User: Which surface does this minibinder cover? The target is a CBM-cenC domain-containing protein from Aspergillus.

Target sequence: MSCVLTQNPGFEAGMTGYYPSENTIAYVATNHEVAYAGNNFLDIAVTSIAPSGTVSQNLVNLDTTTPHNLTLYVRIDQPIPSALQCTVSASVASAPQDPITSDLIWNAGEWLRLTGLFTPSQADDVLDITGECAFHADFPEYTFNHVFIDEVVLSDCDTE

Starting binder, 81 residues: GVEEAIRRAIEIGKEYIARVADRAVVQVRLGPADDPAVSLPADPADIDLSAVDDEDVEVDEVQPVVADGYLYLIVHLRRKQ

Modelled complex:
């Protein structure tokens, strides 16, 4: 394994290489007891008024003939009422409706590994990581959550 | 009122900051937007934070938002020092 294409995959350099979308509240938190690896992780804050946040990284020099593997670790801070959900998805901007990986996150306090394969359609693209939680008036005390991301690794390495 | 809502946000955010990170974003509800007992300054910067000072956390920003007939505060907190 030698071909990690993502910058700063573990957020150990803070937000370097990453940028939030216009209405996203996101920052890098430092807590080695919470982080999946190292000391840092991305914290996407979601609320009932702004229930979705996206953090992105520019990808360059992708090989359009080679499958790429994306792996990331995701976690939520607070338990979710049983009728509701949080979701993390990762996609490239050239194919926004065809996520590389997407899953429900329902276990607060545990890291879940998400993984997916894709073959790039273009050499330069944007990796978008979106965290979203559903909120509903039937659960008025549940109005915010946090979606944590760590170890965002994109690799195009062949293995024998 | 606003003071009580910010105190609730501080209590919630202190738990998060003690456990997870040096910052927190907390949303709290004040009440129905058309309730005359619920009042805010016209400019969010005019919200008086001196009455809600806390020894462990700092209130960086308070964003009032009206949604679905209710008034909310989105409160940004940070660990002091």
């Amino acid at each position: 394994m030698s071909c990690v294409l993502t910058q700063n995959p573990g957020f150990e350099a803070g937000m370097t290489g990453y940028y939030p979308s216009e209405n996203t509240i996101a920052y890098v938190a430092t807590n080695h007891e919470v982080a999946y690896a190292g000391n840092n992780f991305l914290d996407i804050a979601v609320t009932s008024i702004a229930p979705s946040g996206t953090v992105s990284q520019n990808l360059v020099n992708l090989d359009t003939t080679t499958p790429h593997n994306l792996t990331l670790y995701v976690r939520i801070d607070q338990p979710i009422p049983s009728a509701l959900q949080c979701t993390v998805s990762a996609s490239v901007a050239s194919a926004p409706q065809d996520p590389i990986t997407s899953d429900l996150i329902w276990n607060a306090g545990e890291w879940l590994r998400l993984t997916g394969l894709f073959t790039p359609s273009q050499a330069d693209d944007v990796l978008d990581i979106t965290g979203e939680c559903a909120f509903h008036a039937d659960f008025p005390e549940y109005t915010f959550n946090h979606v944590f991301i760590d170890e965002v690794v994109l690799s195009d390495c062949d293995t024998e | 009122g606003v003071e009580e809502a910010i105190r609730r946000a501080i209590e919630i955010g202190k738990e998060y900051i003690a456990r997870v990170a040096d910052r927190a974003v907390v949303q709290v509800r004040l009440g129905p937007a058309d309730d005359p007992a619920v009042s805010l300054p016209a400019d969010p910067a005019d919200i008086d934070l001196s009455a809600v000072d806390d020894e462990d956390v700092e209130v960086d920003e308070v964003q009032p938002v009206v949604a679905d007939g209710y008034l909310y505060l989105i409160v940004h907190l940070r660990r002091k020092q």

Model: It covers a face of strands and adjoining loops. The binder's first helix lies against the target's aromatic Phe41, Phe144, His146 and Phe148 and acidic Asp43 and Asp77, while its strands meet the target's Ile25, Tyr27, Thr47, Ser48 and Ile49. All structures and binding changes here are computed predictions, unconfirmed by measurement.

User: With the starting design as the baseline, the first trial is Ala21→Gln + Tyr72→Met. What happens?

Model: The binder's Ala21, in a loop, grazes the target's Ala29 and Asn31, and Tyr72, on its third strand, rests on the target's Ile49. The pair ranks lower. No reliable bound arrangement emerges, so neither swap can be singled out.

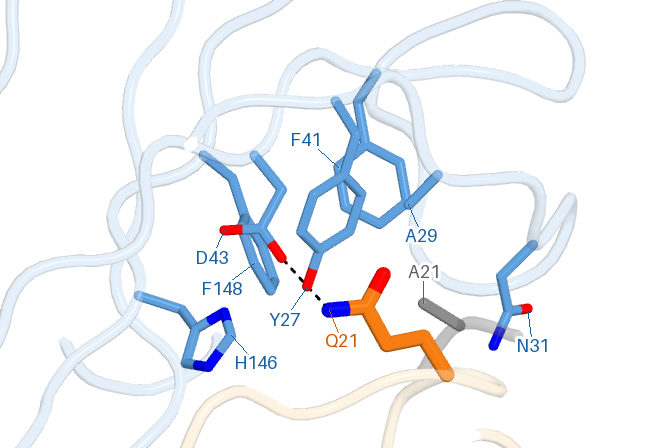
Ala21→Gln near the target's Ala29 and Asn31, with the old side chain gray, the new one orange and target residues blue. The close-ups each come from a single predicted structure, whose polar contacts are dashed; only those that persist from model to model count as bonds in the text.

User: What about Ala21→Met alone, at that same light contact?

Model: It is computed to be unfavorable, and the binder's placement is uncertain. Both replacements are larger than alanine, so this loop may have little room to spare.

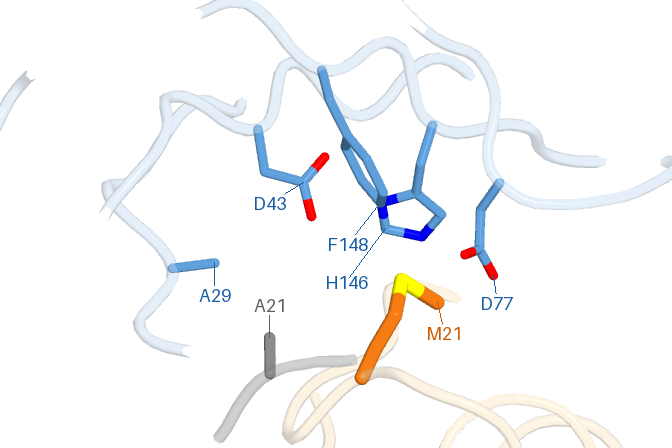
Ala21→Met with the target's Ala29, Asp43 and Phe148.

User: How does Gln27→His + His76→Asp fare?

Model: Gln27, on the binder's first strand, hydrogen-bonds to the target's Thr47 and Ser48, lies against Thr47 and Ile49, and bonds through its backbone to Thr143. His76, on the binder's third strand, touches the target's Ile25. The result is a large predicted loss, with no dependable pose. A ring may fail to reproduce glutamine's hydrogen bonds, or a carboxylate may sit poorly beside isoleucine.

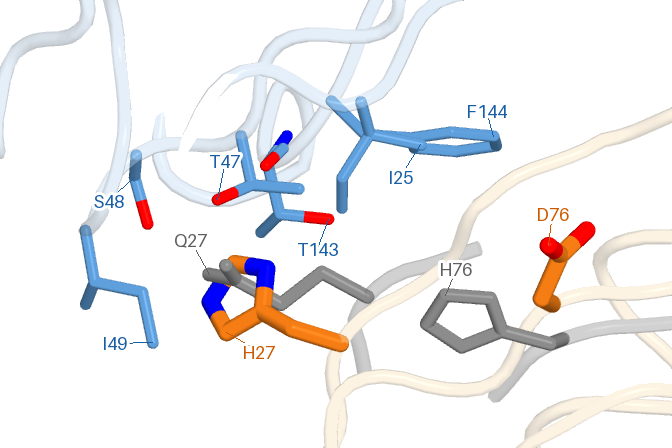
Gln27→His + His76→Asp with the target's Ile25, Thr47, Ser48 and Ile49.

User: And Tyr16→Lys, in the first helix?

Model: The binder's Tyr16 hydrogen-bonds to the target's Asp43 and His146 and nestles against Asp77, His146 and Phe148. Lysine is inferior by the score, and its contacts cannot be assigned. A positive charge near two aspartates apparently does not make up for the ring and hydroxyl.

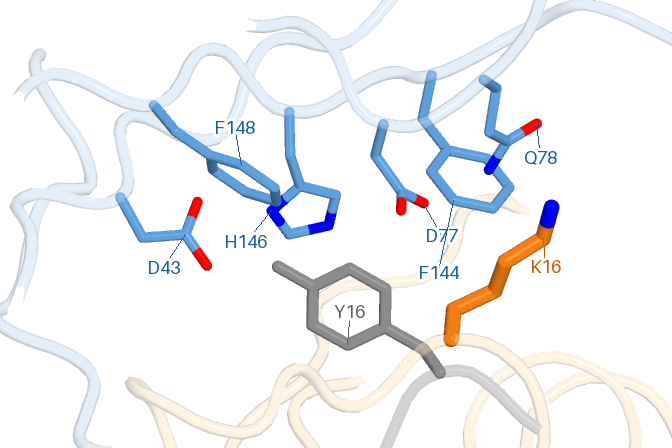
Tyr16→Lys laid onto the baseline pose, near the target's Asp43, Asp77 and His146.

User: What does Gln27→Thr do, where the glutamine bonds to the target's Thr47 and Ser48?

Model: It ranks lower, leaving the binding geometry unresolved. Threonine is polar and suits a strand, but is probably too short to reach the same partners.

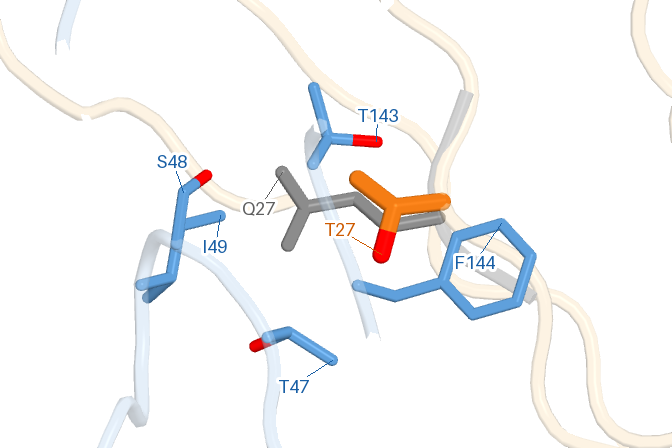
Gln27→Thr laid onto the baseline pose, beside the target's Thr47, Ser48 and Thr143.

User: What comes of Ile74→Met?

Model: Ile74, on the binder's third strand, only brushes the target's Thr47 and Ile49. This swap is a predicted gain and enters the baseline. Methionine packs against both residues, probably because its longer, flexible chain spans a gap that isoleucine leaves. The binder's Gln27 also gains a hydrogen bond to the backbone of the target's Ile49, and the binder's Ala67 now touches that residue, although its Val25 loses contact with the target's Ala45.

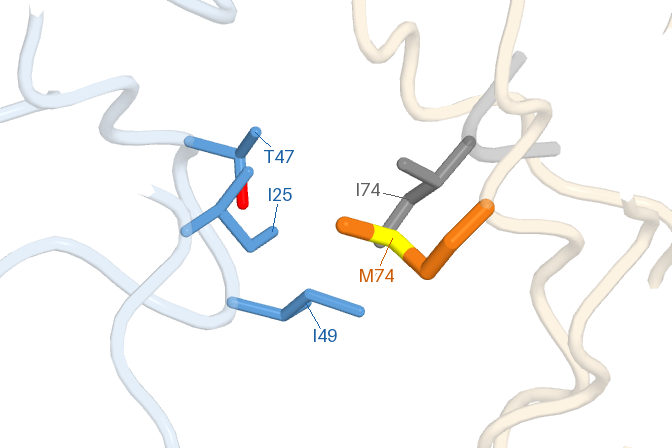
Ile74→Met with the target's Ile25, Thr47 and Ile49.

User: From that baseline, how does Val20→Gln do?

Model: Val20, in the binder's first helix, sits against the target's Phe41 and Phe148, with a backbone hydrogen bond to Asn31. Glutamine is computed to be strongly unfavorable. The complex cannot be modelled with confidence, but a longer, polar side chain seems a poor match for two phenyl rings.

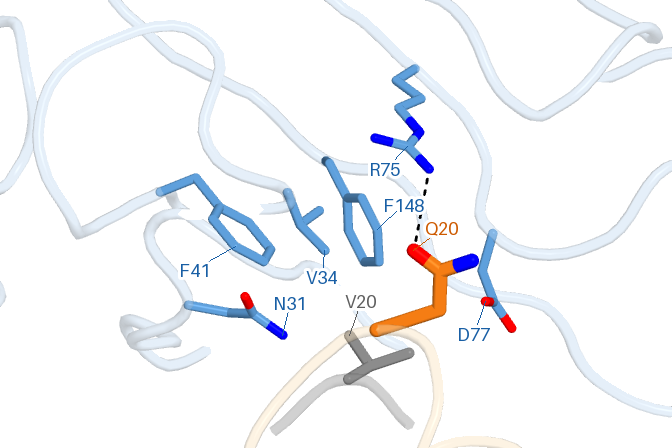
Val20→Gln with the target's Asn31, Phe41 and Phe148.

User: What about Tyr16→Trp + Met74→Leu?

Model: In this baseline, the tyrosine bonds to the target's Asp43 and His146, and the methionine covers its Thr47 and Ile49. The variant ranks far lower. The binder shifts: tryptophan touches the target's Asp77, Gln78, Pro79, Phe144, His146 and Phe148 without tyrosine's hydrogen bonds, and leucine keeps only Thr47. The binder's Arg19 also loses its salt bridge to the target's Asp77 and its backbone bond to Asn31. Added packing seems not to repay the lost polar contacts, though either swap could be responsible.

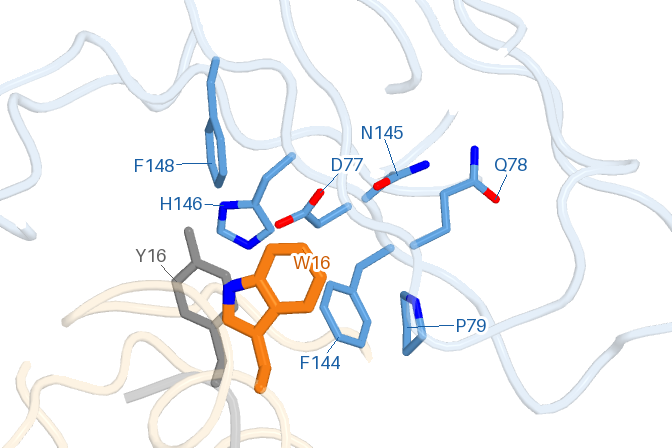
Tyr16→Trp with the target's Asp77, Gln78, Pro79 and His146.

User: And Met74→Lys, at the contact with the target's Thr47 and Ile49?

Model: That is far inferior by the score, and no trustworthy pose results. Lysine has comparable reach, but would presumably bring a charge onto a largely nonpolar patch.

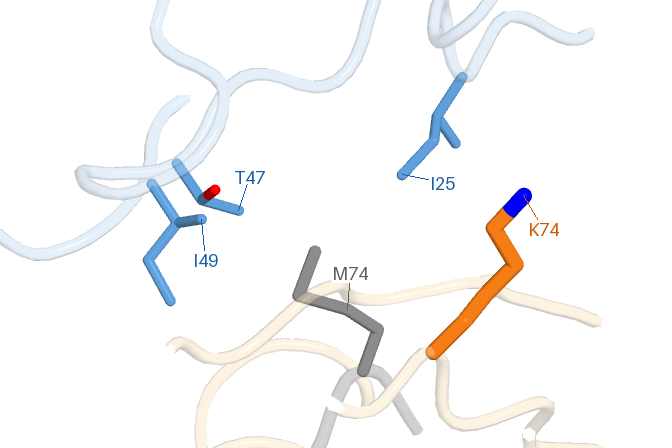
Met74→Lys beside the target's Ile25, Thr47 and Ile49.

User: How does Ile12→Tyr + Val20→Ile turn out?

Model: Both lie in the binder's first helix, the isoleucine against the target's Phe144 and the valine against its Phe41 and Phe148. The predicted loss is large. Yet both new residues keep those partners, while the binder's Val26 and Gln27 pick up contacts with the target's Phe144 and Thr143, respectively. The contacts do not explain this result.

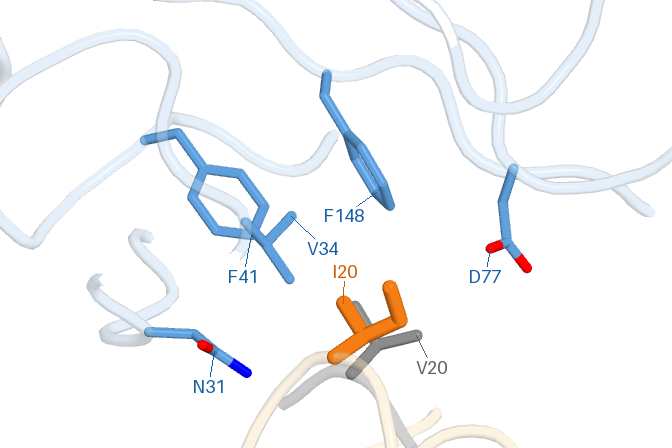
Val20→Ile with the target's Asn31, Phe41 and Phe148.

User: What happens with Tyr16→Asn + Arg23→Glu?

Model: The tyrosine links the target's Asp43 and His146, and Arg23, on the binder's first strand, leans on the target's Tyr27. Together the swaps rank far lower, with no clear placement. Asparagine may be too short to stand in for tyrosine, and the charge reversal could add a cost of its own.

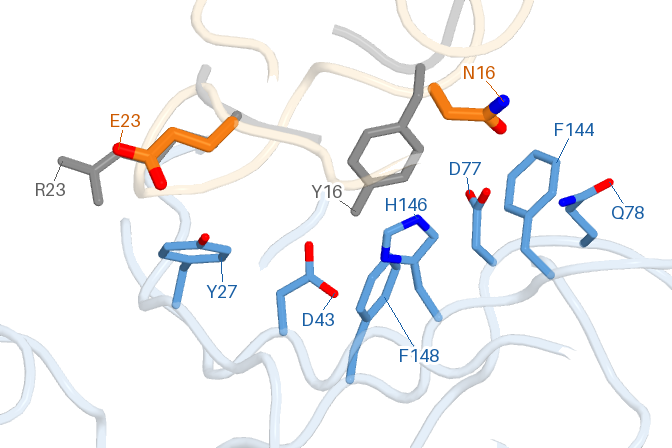
Tyr16→Asn + Arg23→Glu laid onto the baseline pose, with the target's Tyr27, Asp43 and His146.

User: And with Arg19→Phe + Arg23→Lys?

Model: Arg19, in the binder's first helix, forms the salt bridge to the target's Asp77 and a backbone bond to Asn31, while the other arginine meets the target's Tyr27. This pair is computed to be highly unfavorable. Its pose is uncertain, but phenylalanine cannot form a salt bridge, a plausible cause that this trial does not isolate.

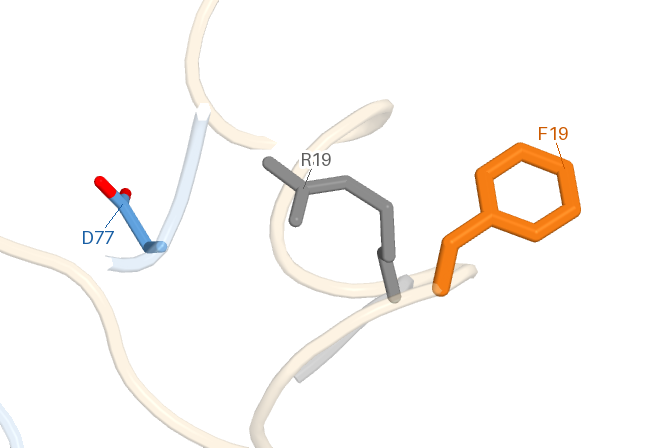
Arg19→Phe beside the target's Asp77.

User: What does Arg23→Tyr do at the contact with the target's Tyr27?

Model: It ranks about level, so the baseline keeps arginine. Tyrosine lies against the same target ring and adds a backbone hydrogen bond to that residue. The contact apparently does not need a positive charge.

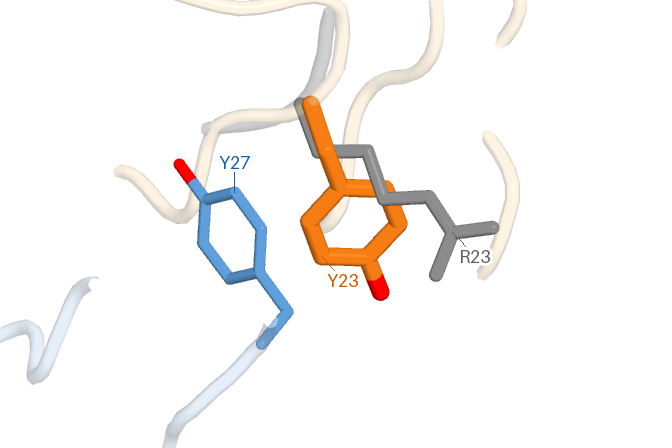
Arg23→Tyr beside the target's Tyr27.

User: How about Tyr16→Leu + Tyr72→His?

Model: The first tyrosine bonds to the target's Asp43 and His146, and the second rests on its Ile49. By the score, the variant is far inferior, and it finds no convincing fit. Leucine's side chain cannot hydrogen-bond, and histidine offers less nonpolar surface than tyrosine, so either may contribute.

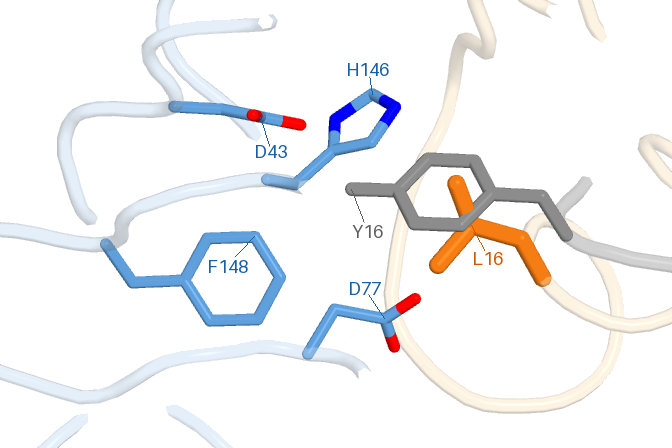
Tyr16→Leu with the target's Asp43, Asp77, His146 and Phe148.

User: What about Arg19→Tyr alone, replacing the partner of the target's Asp77?

Model: It brings a large predicted loss, with no reliable contacts to inspect. A hydroxyl can hydrogen-bond to aspartate, but is probably a poor substitute for an opposite charge.

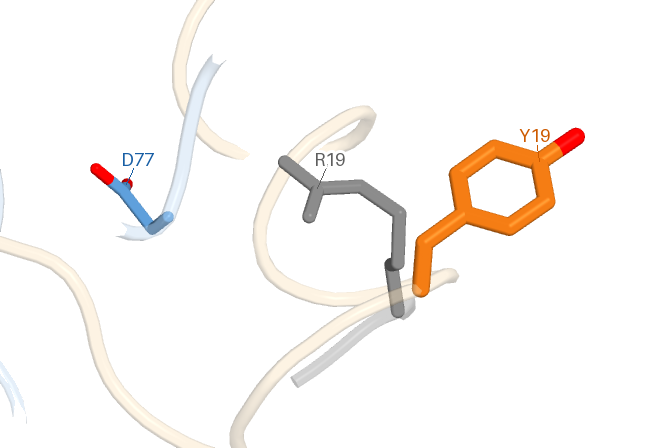
Arg19→Tyr next to the target's Asp77.

User: And Arg19→Gly, at the same salt bridge?

Model: It ranks far lower too, and the pose is again in doubt. Glycine may loosen the helix, but the missing salt bridge is the likelier common cause, since both bulky and tiny neutral replacements fare badly.

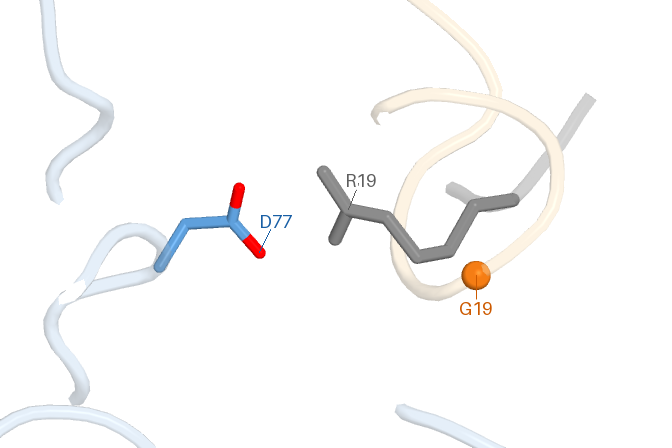
Arg19→Gly with the target's Asp77.

User: What comes of Ile12→Leu + Val65→Ala?

Model: The binder's Ile12 touches the target's Phe144, and Val65, on the binder's second strand, touches the target's Ile49. The pair is far superior by the score and joins the baseline. Both new residues keep their partners. The binder's Val25 regains the target's Ala45 and adds a backbone hydrogen bond to His146, and the binder's Val26 meets the target's Phe144, while its Gln27 gives up the bond to the target's Ile49 backbone. Removing branching near the binder's backbone may let its first strand settle more closely, but neither swap can take the credit alone.

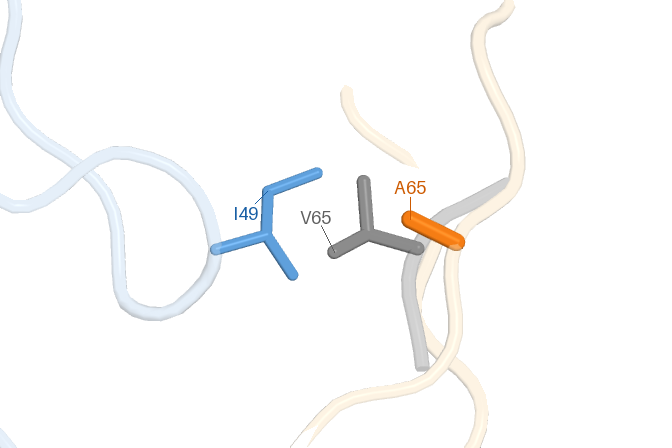
Val65→Ala beside the target's Ile49, with the old binder laid onto the new pose.

User: From there, how does Tyr16→His + Arg29→Trp do?

Model: The tyrosine still bonds to the target's Asp43 and His146 and touches Asp77 and Phe148. Arg29, on the binder's first strand, hydrogen-bonds to the backbone of the target's Ala137 and lies against Pro140. The swaps are computed to be strongly unfavorable. Histidine retains only packing with the target's His146, and tryptophan makes no lasting contact. The binder's Ala21 gains the target's Ala29, while its Tyr72 leaves the target's Ser48. Lost hydrogen bonds at either swapped site could explain the drop.

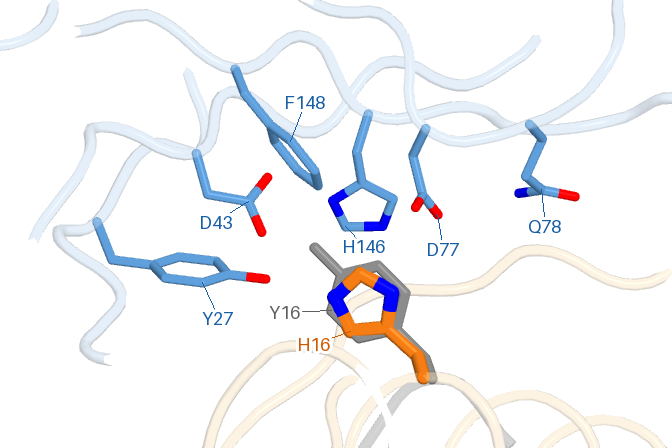
Tyr16→His with the target's Asp43, Asp77, His146 and Phe148.

User: Which design is best overall?

Model: The one carrying Ile12→Leu + Val65→Ala + Ile74→Met. It ranks far higher than the start, and its interface is predicted with confidence.

Final sequence: GVEEAIRRAIELGKEYIARVADRAVVQVRLGPADDPAVSLPADPADIDLSAVDDEDVEVDEVQPAVADGYLYLMVHLRRKQ

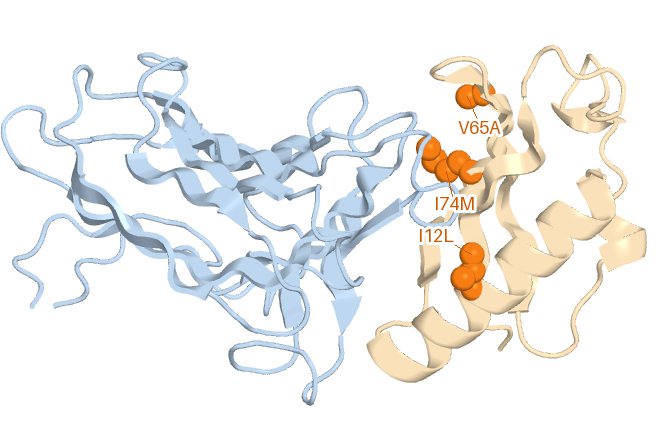
The whole final complex, with the target pale blue, the binder pale orange and the side chains that differ from the start as orange spheres.

User: So what does this target want from a binder?

Model: On the binder's helix, the predictions favor tyrosine at 16 for hydrogen bonds to the target's Asp43 and His146, arginine at 19 for its Asp77, and a compact nonpolar valine at 20 for its Phe41 and Phe148.

On the binder's strands, they favor glutamine at 27 for the target's Thr47 and Ser48, and a long, uncharged methionine at 74 across its Ile25, Thr47 and Ile49. Alanine at 65 and leucine at helix position 12 are favored as a pair, facing the target's Ile49 and Phe144. Binder position 23 accepts arginine or tyrosine. The binder's Arg29, Tyr72 and His76 also make contacts, but change only alongside other residues, so their individual worth is uncertain.

The predictions argue against removing the charge at binder position 19, replacing the tyrosine at 16, shortening 27, enlarging 21, or putting glutamine at 20 or lysine at 74. Extra contact alone does not ensure a predicted gain: the favored designs refine nonpolar packing while keeping the main hydrogen bonds and the salt bridge intact.